Scientist: What surface does this nanobody cover on its target, the (S)-ureidoglycine aminohydrolase cupin domain-containing protein from Betaproteobacteria?

The target sequence is MNSTTQPSLPTLTDFLGRPAPSHDNPRPDRLVKGNPDRTTWTHYSATQGDFDCGIWACEPGAWRIAFPAGKEEFFHVISGRLRITSLAGEAREFGPGDACVIPAGFEGVFEVLEPVRKHFVVIDRNAS

The starting nanobody is EVQLLESGGGEVQPGGSLRLSCAASGFTVSDNPMSWYRQAPGKQREWVSTINIDGDTGYAESVKGRFTISRDNAKNTLYLQMSSLRAEDTAVYYCATILVILVEGRYIILKDYWGQGTLVTVKP

The two are predicted to dock like this:
């Protein structure tokens, strides 16, 4: 009962630990090629649910992305290679050391060309 | 010109079976992800099943084990085999694609295309 009377102070989160991974695949209705396994290590989630960051890994494959209003992602590629192609057909490739922001409302194809790992930060201004 | 033409809908008793067809023209079914959606009266359209370019399939939880998506590449046709039908499966069923082209190894989304729909009625 002693710990319930004293709120804890905020602490720093580094990425040195290894949180339990979660596993998924792209939504089936968005798949273009393959059905790649994805792994997420979430190092920090805000209690409001509007900010998440960690490390993400994905096997080769391709799927449609459509970011809703209020959702944006920053990522930095640790290893591997990915490509994002907009609806206008403009493609950008990202390899180790490259960074990108996927803005709210973006639509296109996310393609993993070589098994990828990336740091990510996702905000969702409409999280509830 | 891209067209998707569904057929095979009708009335059926609970527990019955139907096979829906979607004849495609203007593109190759095996080169594109193909999906079935449905819309019940007064509800939003919901995803039912997809077969992707590699032939991998996915299903909504409500239809897993009862519905099977497939395609016949020689006929350029998508199918949905429905079994163990229930009253809640009553809906207009739509064939759809995210039409893509492959340019220098990359996929470009051209457009979403939808069929006109075919009505499936499962009697109460």
């Amino acid at each position: 009962m002693n710990s319930t009377t004293q709120p804890s102070l905020p602490t720093l989160t580094d990425f040195l630990g290894r949180p339990a991974p979660s596993h998924d695949n792209p939504r089936p209705d968005r798949l273009v090629k393959g059905n790649p396994d994805r792994t997420t290590w979430t190092h920090y989630s805000a209690t409001q649910g509007d900010f998440d960051c960690g490390i993400w890994a994905c096997e080769p494959g391709a799927w449609r992305i459509a970011f809703p209003a209020g959702k944006e992602e920053f990522f930095h590629v640790i290893s591997g290679r990915l490509r994002i192609t907009s609806l206008a057909g403009e493609a950008r490739e990202f390899g180790p050391g490259d960074a990108c922001v996927i803005p709210a409302g973006f639509e296109g194809v996310f393609e993993v060309l070589e098994p990828v790992r990336k740091h990510f930060v996702v905000i969702d201004r409409n999280a509830s | 010109e891209v067209q998707l033409l569904e057929s095979g809908g009708g009335e059926v008793q609970p527990g019955g079976s139907l096979r829906l067809s979607c004849a495609a023209s203007g593109f190759t079914v095996s080169d594109n992800p193909m999906s079935w959606y449905r819309q019940a009266p007064g509800k939003q359209r919901e995803w039912v099943s997809t077969i992707n370019i590699d032939g991998d399939t996915g299903y909504a939880e409500s239809v897993k084990g009862r519905f099977t998506i497939s395609r016949d590449n020689a006929k350029n046709t998508l199918y949905l085999q429905m079994s163990s039908l229930r009253a809640e499966d009553t809906a207009v069923y739509y064939c759809a694609t995210i039409l893509v082209i492959l340019v220098e190894g990359r996929y470009i989304i051209l457009k979403d295309y939808w069929g006109q729909g075919t009505l499936v009625t499962v009697k109460p």

Colleague: It covers a target loop from Pro28 to Asn35 and neighbouring strands bearing Arg64, Arg83 and Val109. CDR2 and the framework meet the loop, while CDR3 spans loop and strands. Numbering is sequential along each chain, with no antibody scheme. All structures and binding outcomes here are computed predictions, not measurements.

Scientist: Would you keep or drop a design with histidine in place of Ile98, in CDR3?

Colleague: Either way, predicted binding doesn't shift. Isoleucine rests against the target's Arg30 and Arg64; histidine touches only Arg64, adding a hydrogen bond. Meanwhile, binder Asp112 loses its salt bridge to that arginine, and binder Arg106 its hydrogen bond to target Gly89. The changes may cancel, and the starting sequence remains the working design.

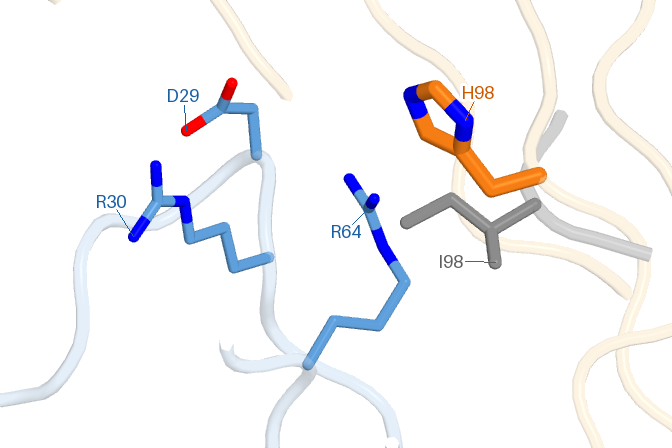
Histidine (orange) in place of Ile98 (gray), with target Asp29, Arg30 and Arg64 in blue. In every panel, a dashed line is a polar contact in that particular model; the discussion ignores those that don't recur across predictions.

Scientist: Would you expect glutamate in place of Arg106, in CDR3, to loosen or tighten the hold?

Colleague: The predicted hold loosens. Arginine lies against target Arg83 and Ala91 and hydrogen-bonds to the Gly89 backbone. Glutamate cannot donate that bond, which may matter, but this design has no reliable pose to inspect. Arginine stays.

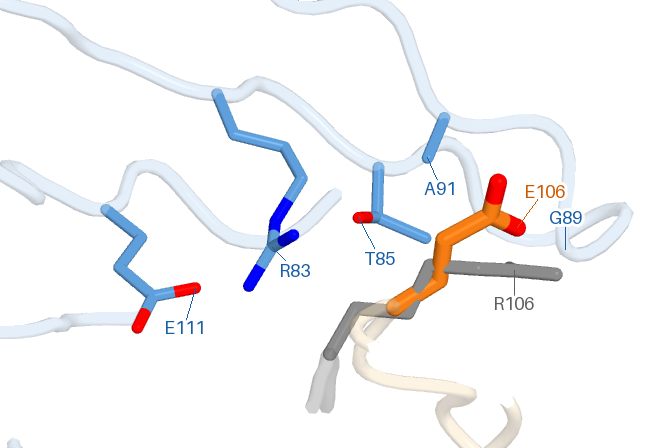
Glutamate in place of Arg106, with target Arg83, Gly89 and Ala91.

Scientist: Would aspartate in place of Tyr107, next door, make it bind any differently?

Colleague: Yes, more weakly, by prediction. Tyrosine covers the target's Val32, Lys33 and Val109, while the aspartate design cannot be placed with confidence. A short, charged side chain probably makes a poor cover for two valines.

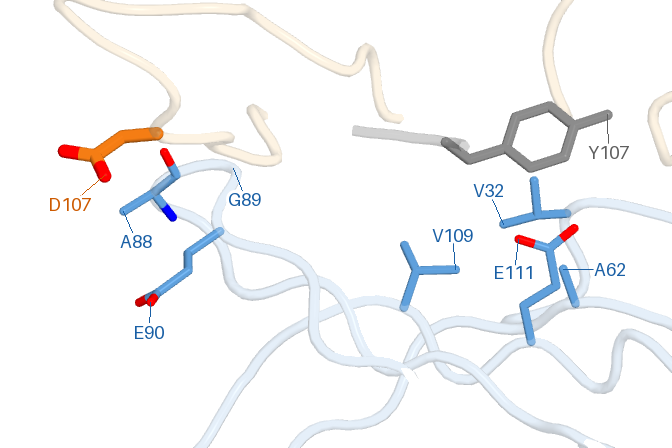
Aspartate in place of Tyr107, laid onto the earlier design's pose, with target Val32, Val109 and Glu111.

Scientist: Suppose I claim that tryptophan in place of Tyr107 beats the working design. Agree or disagree?

Colleague: Disagree; computed binding is about equal. Tryptophan keeps both target valines but loses Lys33. Binder Val100 gains contact with target Val32, while binder Ile53 loses its backbone hydrogen bond to it. Either aromatic ring seems to serve, and tyrosine stays.

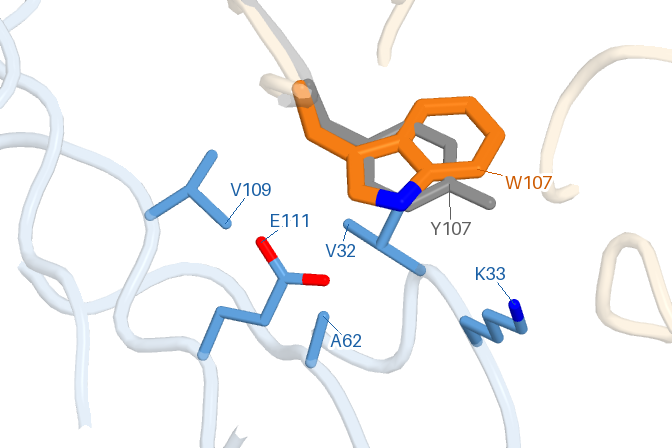
Tryptophan in place of Tyr107, with target Val32, Lys33 and Val109.

Scientist: With asparagine in place of Asp56, in CDR2, is binding tightened or loosened?

Colleague: Seemingly neither, as modelled. Both side chains only graze target Gly34 and Asn35, so the charge probably matters little. Binder Pro33 picks up contact with target Val32, without evident benefit, and the mutation is left behind.

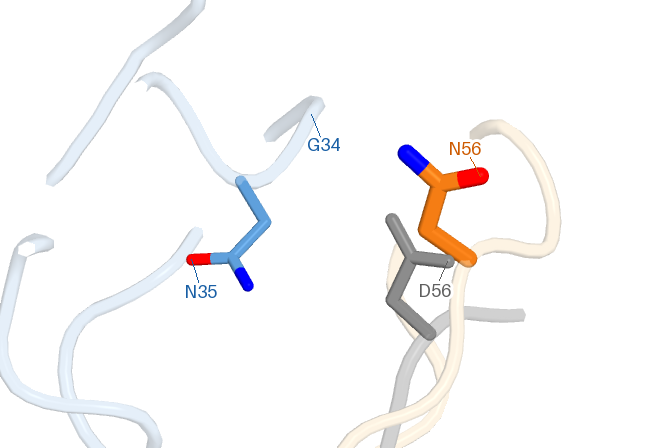
Asparagine in place of Asp56, with target Gly34 and Asn35.

Scientist: Does phenylalanine in place of Gly58, also in CDR2, tend to improve or spoil binding?

Colleague: It greatly improves predicted binding. Glycine hardly reaches target Pro28, whereas the ring settles against Pro28, Leu31 and Asn35. Covering that partly nonpolar patch apparently outweighs losing the backbone hydrogen bond between binder Ile53 and target Val32. Phe58 joins the working design.

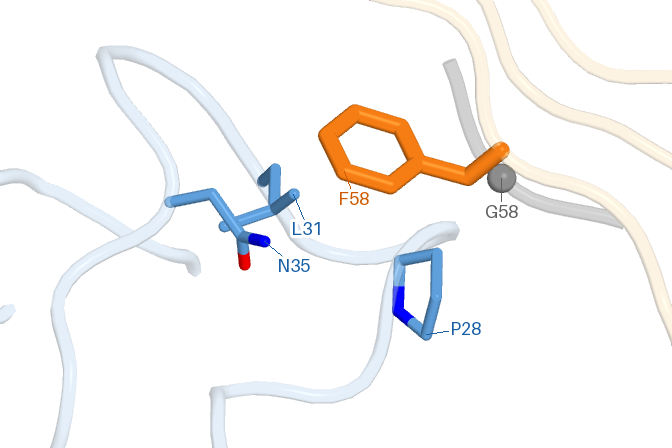
Phenylalanine in place of Gly58, with target Pro28, Leu31 and Asn35.

Scientist: Would you keep or drop leucine in place of Gly105, in CDR3?

Colleague: Drop it; predicted binding suffers. Both residues hydrogen-bond to target Arg83 through their backbone, so the contacts don't explain the loss. Perhaps the binder's loop needs glycine's flexibility.

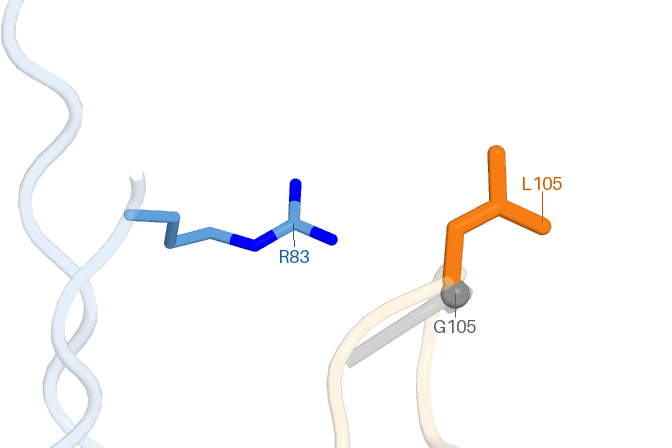
Leucine in place of Gly105, with target Arg83.

Scientist: Would you expect tryptophan in place of Asp112, in CDR3, to change the hold?

Colleague: Yes, the modelled hold loosens sharply. Aspartate forms a salt bridge with target Arg64, and with tryptophan no dependable pose emerges. Lost charge pairing, added bulk or both could be responsible. Aspartate stays.

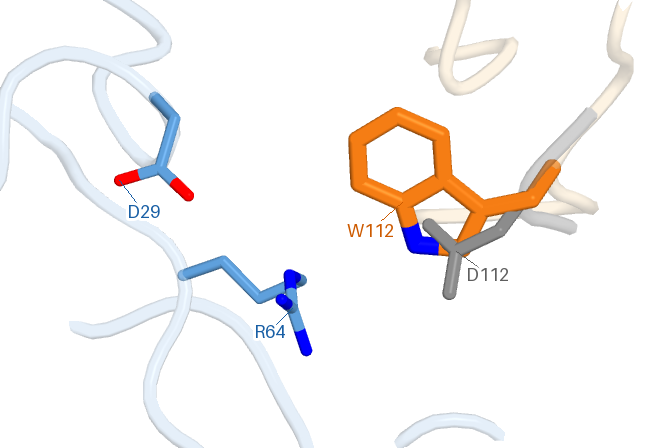
Tryptophan in place of Asp112, with target Asp29 and Arg64.

Scientist: Would aspartate in place of Ile98 bind any differently from the working design?

Colleague: Yes, it is predicted to bind far more weakly. Isoleucine leans on target Arg30 and Arg64, while the aspartate design has no trustworthy placement. Nearby arginines don't guarantee that an acid fits: this position may need to cover their hydrocarbon stems, and target Asp29 could repel it.

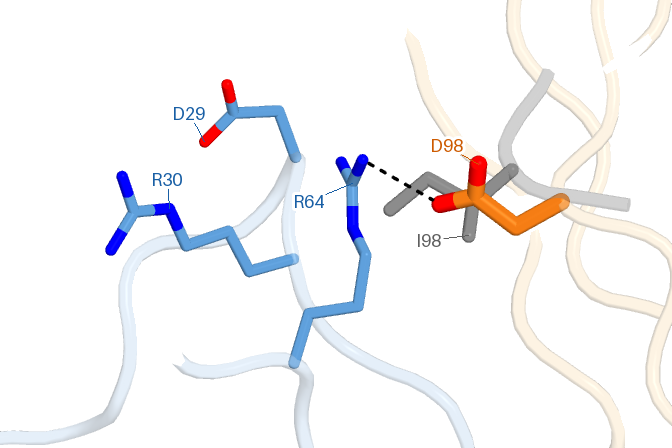
Aspartate in place of Ile98, with target Asp29, Arg30 and Arg64.

Scientist: The claim is that phenylalanine in place of Ile98 makes a better binder. Agree or disagree?

Colleague: Agree, it binds better in the prediction. The ring retains target Arg30 and Arg64 and also reaches Val32. Flat aromatic faces sit well against arginines, and the added nonpolar contact probably helps. The working design now carries Phe58 and Phe98.

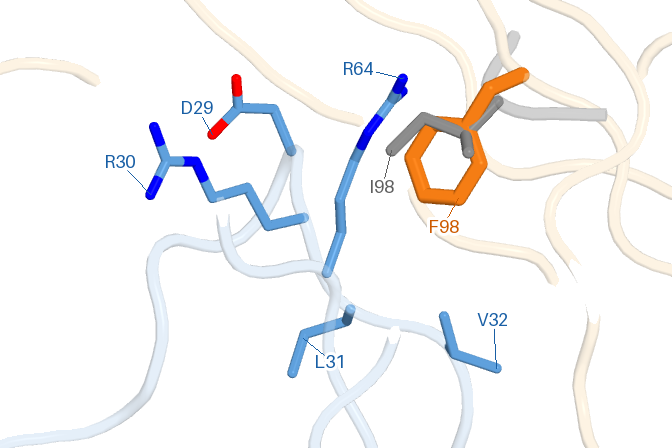
Phenylalanine in place of Ile98, with target Arg30, Val32 and Arg64.

Scientist: With serine in place of Ile108, in CDR3, is binding tightened or loosened?

Colleague: Loosened, by the look of the prediction. Isoleucine presses against target Gly89, whereas serine merely brushes Thr85, Ser86 and Gly89. Binder Arg106 also loses its hydrogen bond to that glycine. The larger nonpolar side chain may brace this stretch, and it stays.

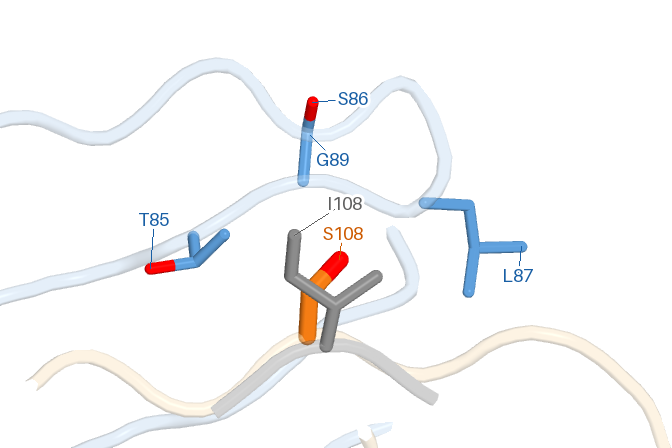
Serine in place of Ile108, with target Thr85, Ser86 and Gly89.

Scientist: Does leucine in place of Phe98 tend to improve or spoil binding?

Colleague: It spoils predicted binding badly. Of the ring's target partners, Arg30, Val32 and Arg64, leucine keeps only Arg64. Being hydrophobic seems insufficient here without suitable shape and reach, so phenylalanine remains.

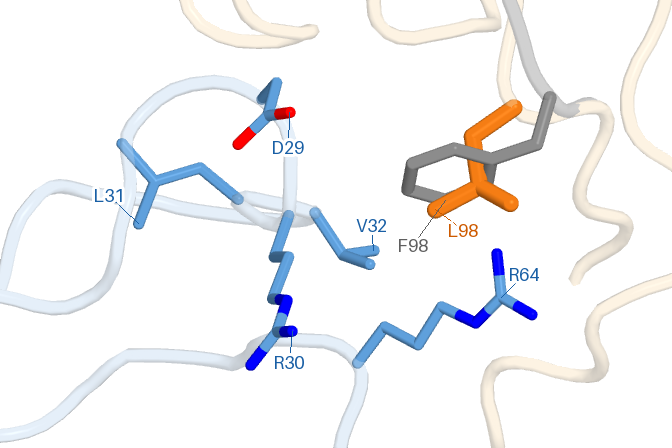
Leucine in place of Phe98, with target Arg30, Val32 and Arg64.

Scientist: Would you keep or drop tryptophan in place of Thr50, in CDR2?

Colleague: Drop it; computed binding suffers. Threonine touches target Pro28 and Asp29. Tryptophan keeps both, adds Arg30, and hydrogen-bonds to the target backbone at Pro28 and Leu31. Binder Asn52, Ile53 and Asp54 gain contacts too, though framework Tyr37 loses its contact with target Asp29. These mostly richer contacts don't explain the result; crowding is one possibility.

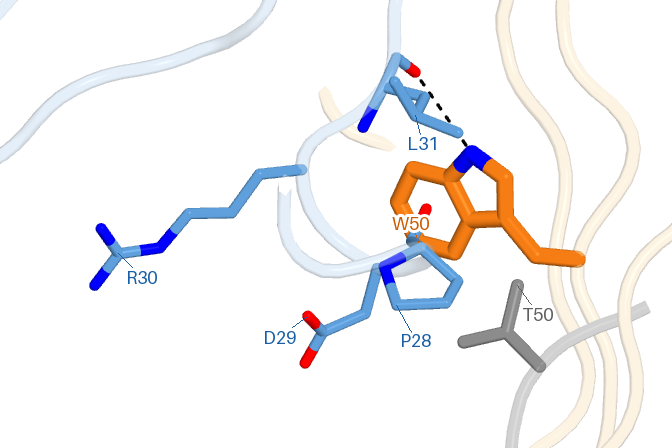
Tryptophan in place of Thr50, with target Pro28, Asp29, Arg30 and Leu31.

Scientist: Would you expect tryptophan in place of Phe98 to tighten or loosen the hold?

Colleague: The expected hold loosens. Tryptophan keeps phenylalanine's partners, adds target Leu31, and hydrogen-bonds to the backbone of target Asp29. The contacts alone don't account for that loss, but the larger ring may fit less comfortably. Phenylalanine stays.

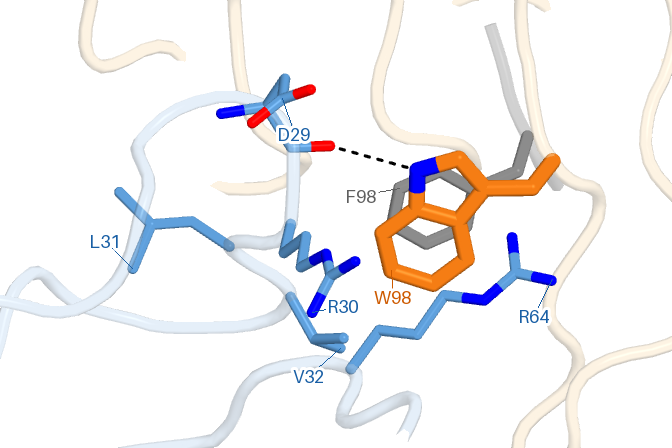
Tryptophan in place of Phe98, with target Asp29, Arg30, Leu31, Val32 and Arg64.

Scientist: Would serine in place of Thr50 make it bind any differently?

Colleague: Yes, more strongly, as modelled. Serine only skims target Pro28 and Asp29, where threonine sits snugly. However, binder Ile53 regains its backbone hydrogen bond with target Val32, and binder Asp54 forms a salt bridge with target Lys33. That hydrogen bond also returns with tryptophan here, so it cannot be the whole explanation. A smaller side chain may let CDR2 settle better. Ser50 is carried forward.

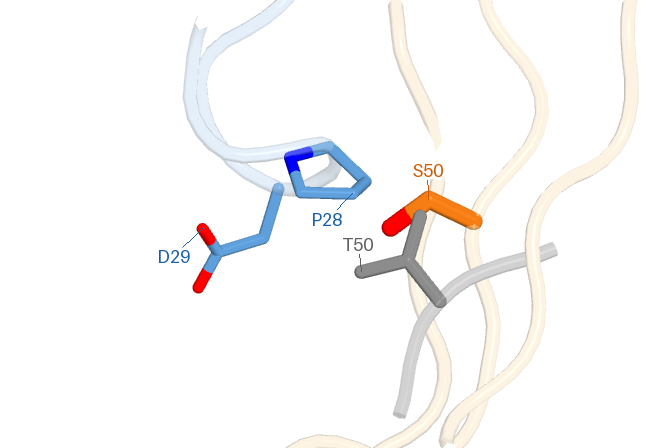
Serine in place of Thr50, with target Pro28 and Asp29.

Scientist: Which design comes out best overall?

Colleague: The one combining Ser50, Phe58 and Phe98. It is predicted to bind far better than the start, with a confidently modelled interface.

Its sequence is EVQLLESGGGEVQPGGSLRLSCAASGFTVSDNPMSWYRQAPGKQREWVSSINIDGDTFYAESVKGRFTISRDNAKNTLYLQMSSLRAEDTAVYYCATFLVILVEGRYIILKDYWGQGTLVTVKP

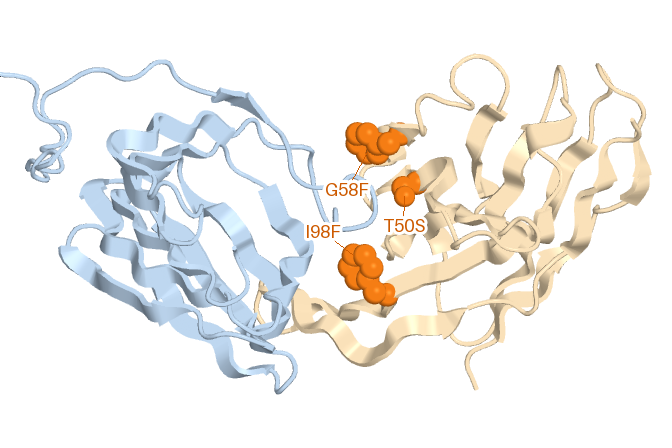
The whole final complex, with the target pale blue, the binder pale orange and the side chains that differ from the start as orange spheres.

Scientist: What does this target want from a binder?

Colleague: The predictions favor phenylalanine at binder position 58, over target Pro28, Leu31 and Asn35, and at binder position 98, spanning target Arg30, Val32 and Arg64. They favor a small serine at 50, with the binder's Ile53 and Asp54 engaging the target loop. Elsewhere in CDR3, they support glycine at 105, arginine at 106, an aromatic ring at 107, nonpolar isoleucine at 108, and aspartate at 112 facing target Arg64.

They argue against acids at binder positions 98, 106 and 107, leucine at 98 or 105, serine at 108, and tryptophan at 50, 98 or 112. On this surface, a side chain that fits appears to count for more than one that simply touches more.